Scientist: Which surface does this antibody Fv cover on its target, an AsnC/Lrp ligand binding domain-containing protein from the TACK group?

The target sequence is: MVKACLLIKAVPPKCDNLLSEISQVRGVKKTFLVYGRADLVVFMEAIDFDGILDIIARIHLMDGVRSTETLIEAW

The starting design is: VH: QVQLQESGPGLVKPSETLSLTCTVSGGSVTKDFWSWIRQPPGKGLEWIGYIYSSYTPLYNPSLKSRVTISVDTAKNQFSLNLNSVTAADTAVYYCARHQLVLLGGIIFPGMLDVWGQGTPVTVSS VL: DIVMTQSPLSLPVTPGEPASMSCRSSQSLVDDDGYNYLDWYLQKPGQSPQLLIYLNSNRFSGVSDRFSGSGSGTNFTLKISRVEAEDVGVYYCMQLFERPFTFGPGTKVDIK

A model of the two together, with the target as the first chain:
Amino acid sequence: MVKACLLIKAVPPKCDNLLSEISQVRGVKKTFLVYGRADLVVFMEAIDFDGILDIIARIHLMDGVRSTETLIEAW
Amino acid sequence: QVQLQESGPGLVKPSETLSLTCTVSGGSVTKDFWSWIRQPPGKGLEWIGYIYSSYTPLYNPSLKSRVTISVDTAKNQFSLNLNSVTAADTAVYYCARHQLVLLGGIIFPGMLDVWGQGTPVTVSS
Amino acid sequence: DIVMTQSPLSLPVTPGEPASMSCRSSQSLVDDDGYNYLDWYLQKPGQSPQLLIYLNSNRFSGVSDRFSGSGSGTNFTLKISRVEAEDVGVYYCMQLFERPFTFGPGTKVDIK
């Protein structure tokens, strides 16, 4: 299993809908609205790195996502 | 190397549906983001929308009510349908690939690194 | 929508001399990650656009080192250190900061 944390910057009025949509994506384990350098934080797992890329790509199809920064679990 | 080729009718009547297909070679249509972009004669570029794999596309709000982008994985193609066309939809239509950017992190959808040659579409009686 | 503007709209150039053009955005294109979400594309006469510069300052593979991008936030510059005849065409900036992605109107570069 590959574990990752995704920092999301988003259009502020869209954040509540994004929280709901992201939480329902397979592989997403937990999602928070946050203050600071990001608007949402997402914890995710997948079988491999391609699975992590797939989850991130699906998030970029959602209305209101600007940019994301990905942190992969170290080995 | 990924190559892209647009195809479809060059002439469409007003009120009808414009349908275009982009054939992907040298790569998989399920692996990247794919955009449609258009350029009216003598004018600049307008982003229509993009798709990743067979998931729900994201569209430019200016066209959202009339546009559909879809993927055919068996043919390694993605397509554009634009309903209820008018003369304002006359343009050259491009398909393009987004390649993700790896600069200390993963940046989606990334840069438009491969473009098709473009296909002109005229909306006229 | 983020409005992109470019100046000049027409740029006559002399081969061998430097050239410079500007792109401005209605909102900042830089986020807390420090990247400027702006690309530069060249459309040569009769051709489709081709990528030159991504994220403001990174040359795409195979692009001559005569091209450079600079600026930050709302104000961006593309420079050509020595213009060649093959540089003729329309240069577009594009923001990828938020959807819908938008292009500037273009700077048309022609030989004098």

Colleague: A partly hydrophobic helix and the polar strands beside it. Heavy Phe33, Tyr52, Tyr55 and Phe108 cover the helix between the target's Leu53 and Leu61, while the light chain meets its Lys9, Arg66 and Ser67. All structures and binding effects here are computed, not measured. Numbering is sequential along each chain. Binder residues are marked heavy or light, and unmarked residues are the target's.

Scientist: What does light p.Asp32Ser + light p.Arg99Lys do?

Colleague: It outperforms the start in silico and is carried forward. Light Asp32 only rests against Arg37, whereas the small serine adds hydrogen bonds involving the backbone. Light Lys99 keeps the arginine's bond to the Val65 backbone but drops those to His60 and Arg66. Either swap could be responsible.

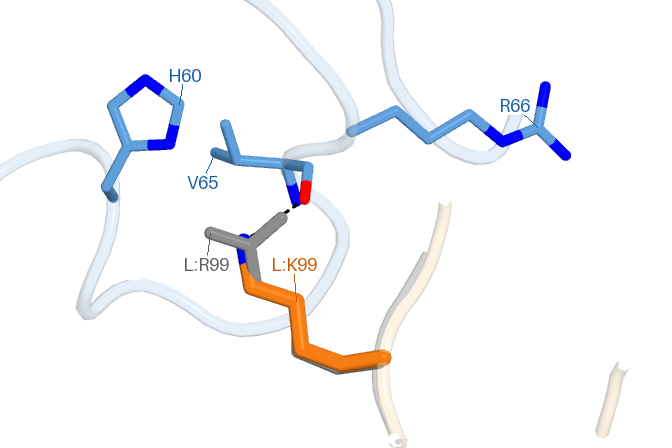
Light p.Arg99Lys near His60, Val65 and Arg66, with the old side chain gray, the new one orange and target residues blue. Each close-up shows one of several predicted models, with close polar atoms joined by dashes; the text goes by what most predictions agree on, which may be fewer bonds.

Scientist: And heavy p.Tyr55Glu + light p.Asp33Ser + light p.Lys99Tyr?

Colleague: The modelled interaction gets much weaker, and no reliable arrangement emerges. Heavy Tyr55 normally hydrogen-bonds to Asp54, which may repel a glutamate. The bond from light Lys99 to Val65 is also at stake, while light Asp33 is peripheral.

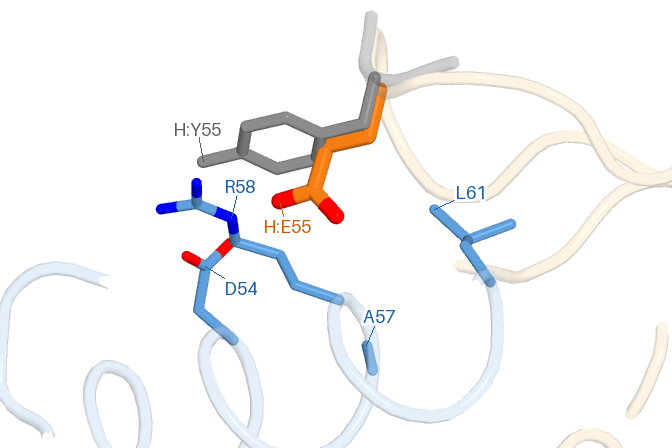
Heavy p.Tyr55Glu laid onto the earlier pose, beside Asp54, Ala57, Arg58 and Leu61.

Scientist: What about light p.Asp33Ile?

Colleague: It is far less likely to bind, by the model. The aspartate only grazes Arg37 and Glu69, and isoleucine finds no lasting contact. However, light Asp31 loses its bond to Ser67 and sits near the like-charged Glu69, suggesting that the swap unsettles CDR-L1.

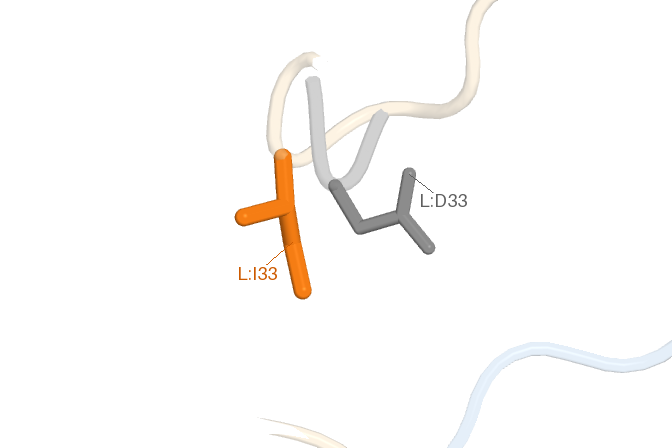
Light p.Asp33Ile, with the old binder laid onto the new pose and no target residue close enough to draw.

Scientist: How does heavy p.Lys31Arg + heavy p.Leu58Gln + heavy p.Phe108Leu fare?

Colleague: It underperforms badly in silico, with no dependable placement. Heavy Lys31 and Leu58 only skim the target, but heavy Phe108 lies against Leu53, Ile56, Ala57 and His60. Losing that ring is a plausible cause, though not an isolated one.

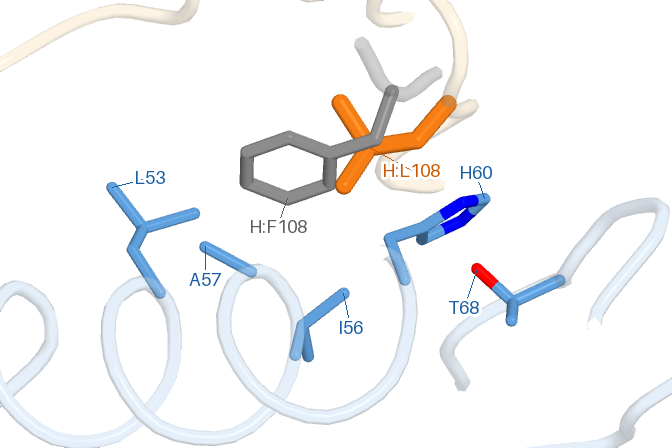
Heavy p.Phe108Leu with Leu53, Ile56, Ala57, His60 and Thr68.

Scientist: And heavy p.Phe33Lys + heavy p.Ile106Leu + light p.Tyr37Leu?

Colleague: The modelled interaction gets weaker. In CDR-H1, heavy Lys33 gives up the ring's packing on Ala57 and Leu61. Heavy Leu106 meets Glu69 instead of Phe49, Leu53 and Thr70, and light Leu37 loses the tyrosine's contact with Ser67. The binder shifts, and its new contacts apparently cannot repay the lost hydrophobic packing.

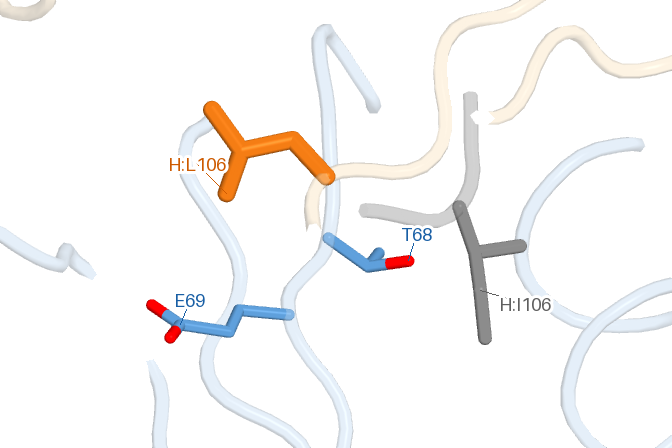
Heavy p.Ile106Leu near Thr68 and Glu69, with the old binder laid onto the new pose.

Scientist: What happens with heavy p.Tyr55Phe + heavy p.Phe108Leu + light p.Asp33Asn?

Colleague: By the model, binding becomes much less likely. Heavy Phe55 still touches Arg58 and Leu61 but has no hydroxyl for Asp54, and heavy Leu108 retains only Ile56. Light Asn33 gains a hydrogen bond to Glu69, which seems too little to offset a looser grip on the helix.

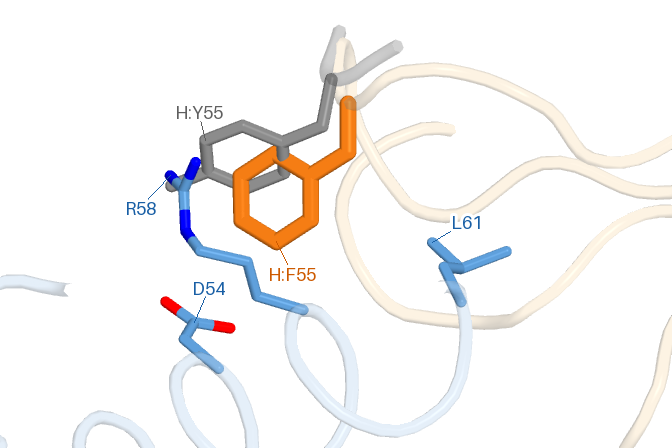
Heavy p.Tyr55Phe beside Asp54, Arg58 and Leu61.

Scientist: And heavy p.Tyr50Arg?

Colleague: The modelled interaction gets stronger, making this the best design so far. In CDR-H2, arginine keeps the tyrosine's hydrogen bond to the His60 backbone but gives up packing on Leu61. The binder shifts: heavy Leu100 and Ile107 settle against His60, and heavy Ile107 bonds backbone to backbone with Thr68. That may help, although the weaker variant containing heavy Lys33 gains those contacts too.

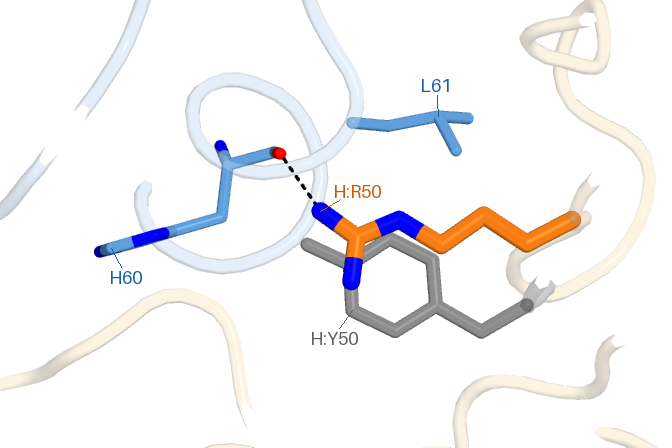
Heavy p.Tyr50Arg next to His60 and Leu61.

Scientist: What comes of heavy p.Leu58Arg + heavy p.Met111Val + light p.Leu96Asn?

Colleague: This variant outperforms the best design so far in silico and replaces it. Where heavy Leu58 touches Asp63, the longer, positive arginine forms a salt bridge with Glu21 and lies against Leu61. Light Lys99 gains a salt bridge with Asp63 and bonds to the Leu61 and Met62 backbone. Charge pairing is a plausible explanation. Heavy 111 and light 96 make no steady target contact before or after, but could contribute indirectly.

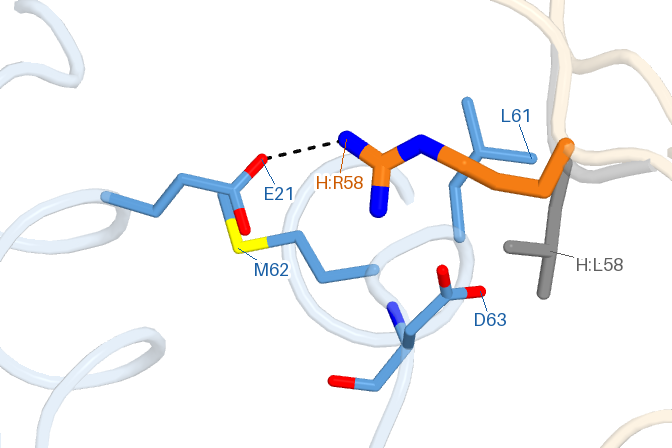
Heavy p.Leu58Arg with Glu21, Leu61, Met62 and Asp63.

Scientist: How about heavy p.Phe108Leu + light p.Phe97Trp?

Colleague: It is less likely to bind, by the model. Heavy Phe108 now rests on Ser67, which leucine hardly reaches, and light Tyr37 loses its bond to that serine. Light Trp97 preserves the phenylalanine's packing and backbone bond with Arg66, so suspicion falls on the leucine.

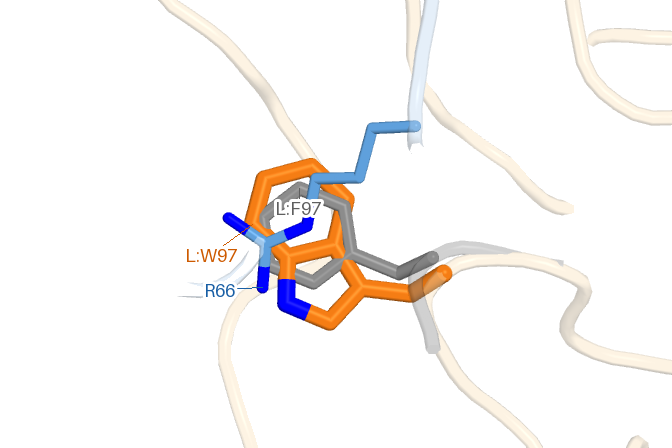
Light p.Phe97Trp beside Arg66.

Scientist: And heavy p.Gly105Ser + heavy p.Phe108Tyr?

Colleague: It underperforms in silico. Heavy Ser105 hydrogen-bonds to Glu69, which glycine only brushes, and heavy Tyr108 stays on Ser67. Light Lys99 loses its packing on Asp63, but the contacts do not clearly explain the decline.

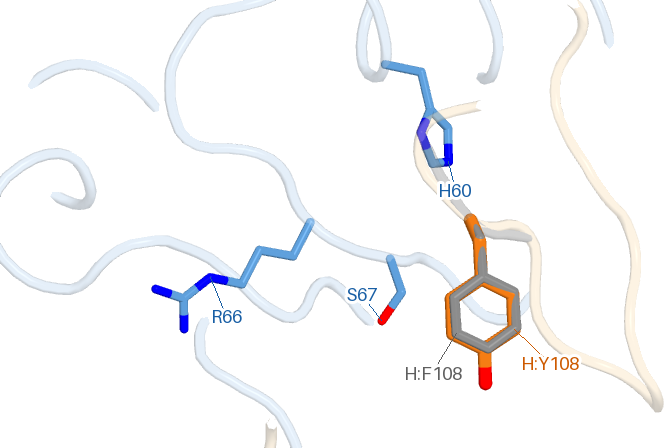
Heavy p.Phe108Tyr near His60, Arg66 and Ser67.

Scientist: What does heavy p.Tyr55Val + light p.Phe97Asn give?

Colleague: A weaker modelled interaction. Heavy Val55 touches Arg58 and Leu61 but cannot replace the tyrosine's bond to Asp54. Light Asn97 hydrogen-bonds to Arg66 without the ring's packing. The salt bridges from light Glu98 to Arg66 and light Lys99 to Asp63 disappear, probably outweighing a new one from light Asp33 to Lys9.

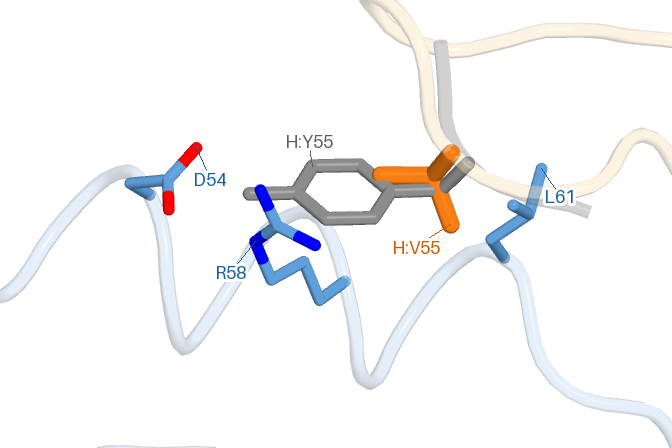
Heavy p.Tyr55Val with Asp54, Arg58 and Leu61.

Scientist: And heavy p.Phe108Leu alone?

Colleague: It underperforms the best design so far in silico. Again the packing on Ser67 fades, along with light Tyr37's bond there. This swap therefore suffices for a decline without light Trp97, and hydrophobic character alone seems not to replace the ring.

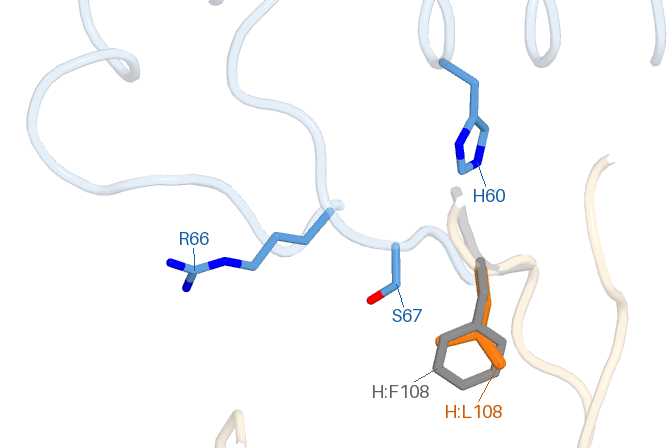
Heavy p.Phe108Leu beside His60, Arg66 and Ser67.

Scientist: What about heavy p.Phe108Asp?

Colleague: The modelled interaction gets far weaker. Aspartate scarcely reaches Ser67, light Ser32 loses its bond to Lys9, and light Tyr37 and Phe97 lose contacts with Arg66. The ring may brace the light chain's contacts, a job that would poorly suit a short, charged side chain.

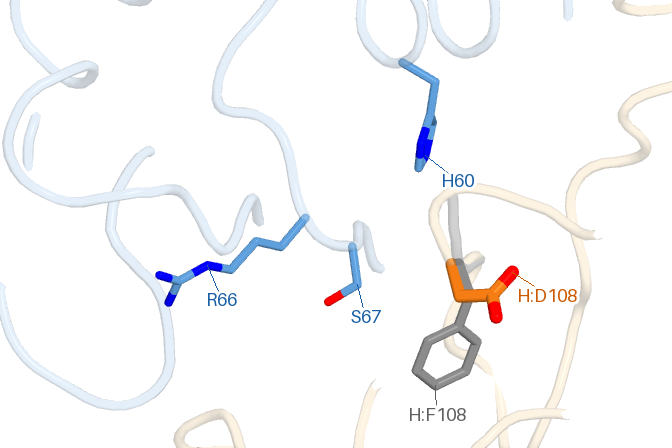
Heavy p.Phe108Asp near His60, Arg66 and Ser67.

Scientist: And heavy p.Leu100Glu + heavy p.Phe108His?

Colleague: The model finds it far less likely to bind and gives no trustworthy pose. The original side chains lie against His60 and Ser67, respectively. Making both more polar may undermine CDR-H3 packing, but their effects cannot be separated.

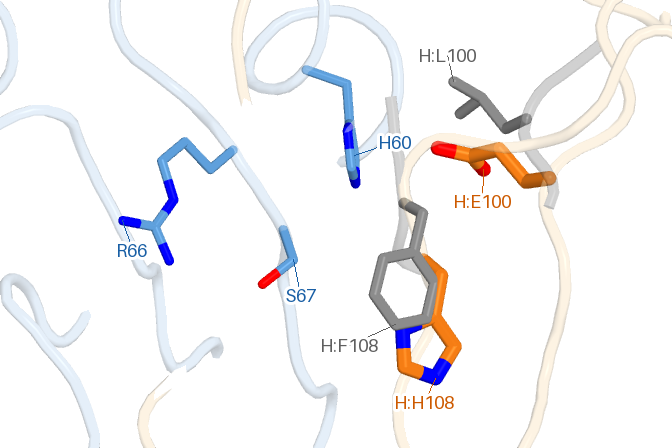
Heavy p.Leu100Glu + heavy p.Phe108His with His60, Arg66 and Ser67.

Scientist: How does light p.Asp31Val do?

Colleague: It underperforms in silico. Valine still touches Lys9 but cannot form the aspartate's salt bridge. Light Ser32's bond to Lys9 and light Lys99's bridge to Asp63 also go, suggesting that this charge anchors a wider network.

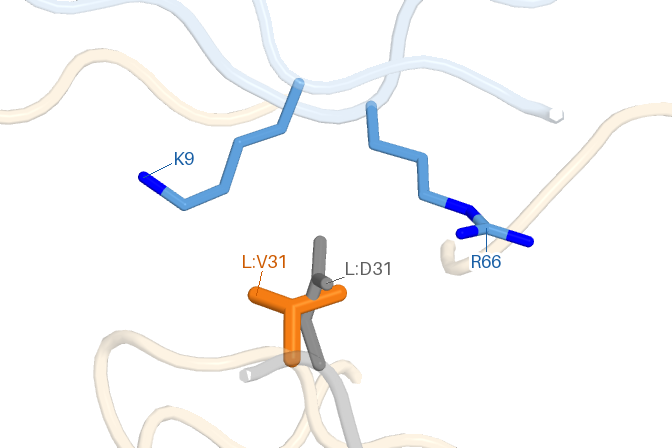
Light p.Asp31Val beside Lys9 and Arg66.

Scientist: Which design is best overall?

Colleague: The one carrying heavy p.Tyr50Arg + heavy p.Leu58Arg + heavy p.Met111Val + light p.Asp32Ser + light p.Leu96Asn + light p.Arg99Lys. It far outperforms the start in silico, with a confidently predicted interface.

Its sequence is: VH: QVQLQESGPGLVKPSETLSLTCTVSGGSVTKDFWSWIRQPPGKGLEWIGRIYSSYTPRYNPSLKSRVTISVDTAKNQFSLNLNSVTAADTAVYYCARHQLVLLGGIIFPGVLDVWGQGTPVTVSS VL: DIVMTQSPLSLPVTPGEPASMSCRSSQSLVDSDGYNYLDWYLQKPGQSPQLLIYLNSNRFSGVSDRFSGSGSGTNFTLKISRVEAEDVGVYYCMQNFEKPFTFGPGTKVDIK

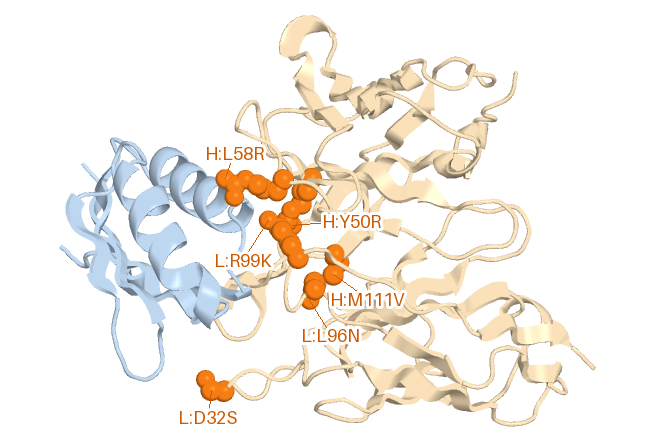
The whole final complex, with the target pale blue, the binder pale orange and side chains that differ from the start as orange spheres.

Scientist: So what does this target want from a binder?

Colleague: The predictions favor aromatic cover on the helix, with heavy Phe33 over Ala57, His60 and Leu61, and heavy Tyr52 and Tyr55 offering hydroxyls to Asp54. Heavy Arg50 bonds to the His60 backbone, while hydrophobic heavy Leu100 and Ile107 lie against that residue. Along the strand, heavy Phe108 and light Tyr37 meet Ser67, and light Phe97 covers Arg66. Opposite charges complete the interface: heavy Arg58 with Glu21, light Lys99 with Asp63, light Asp31 with Lys9 and light Glu98 with Arg66.

The clearest things to avoid, by the model, are leucine or aspartate at heavy 108, valine at light 31 and isoleucine at light 33. Replacing heavy Tyr55 also looks unfavorable, though that evidence comes only from combined swaps.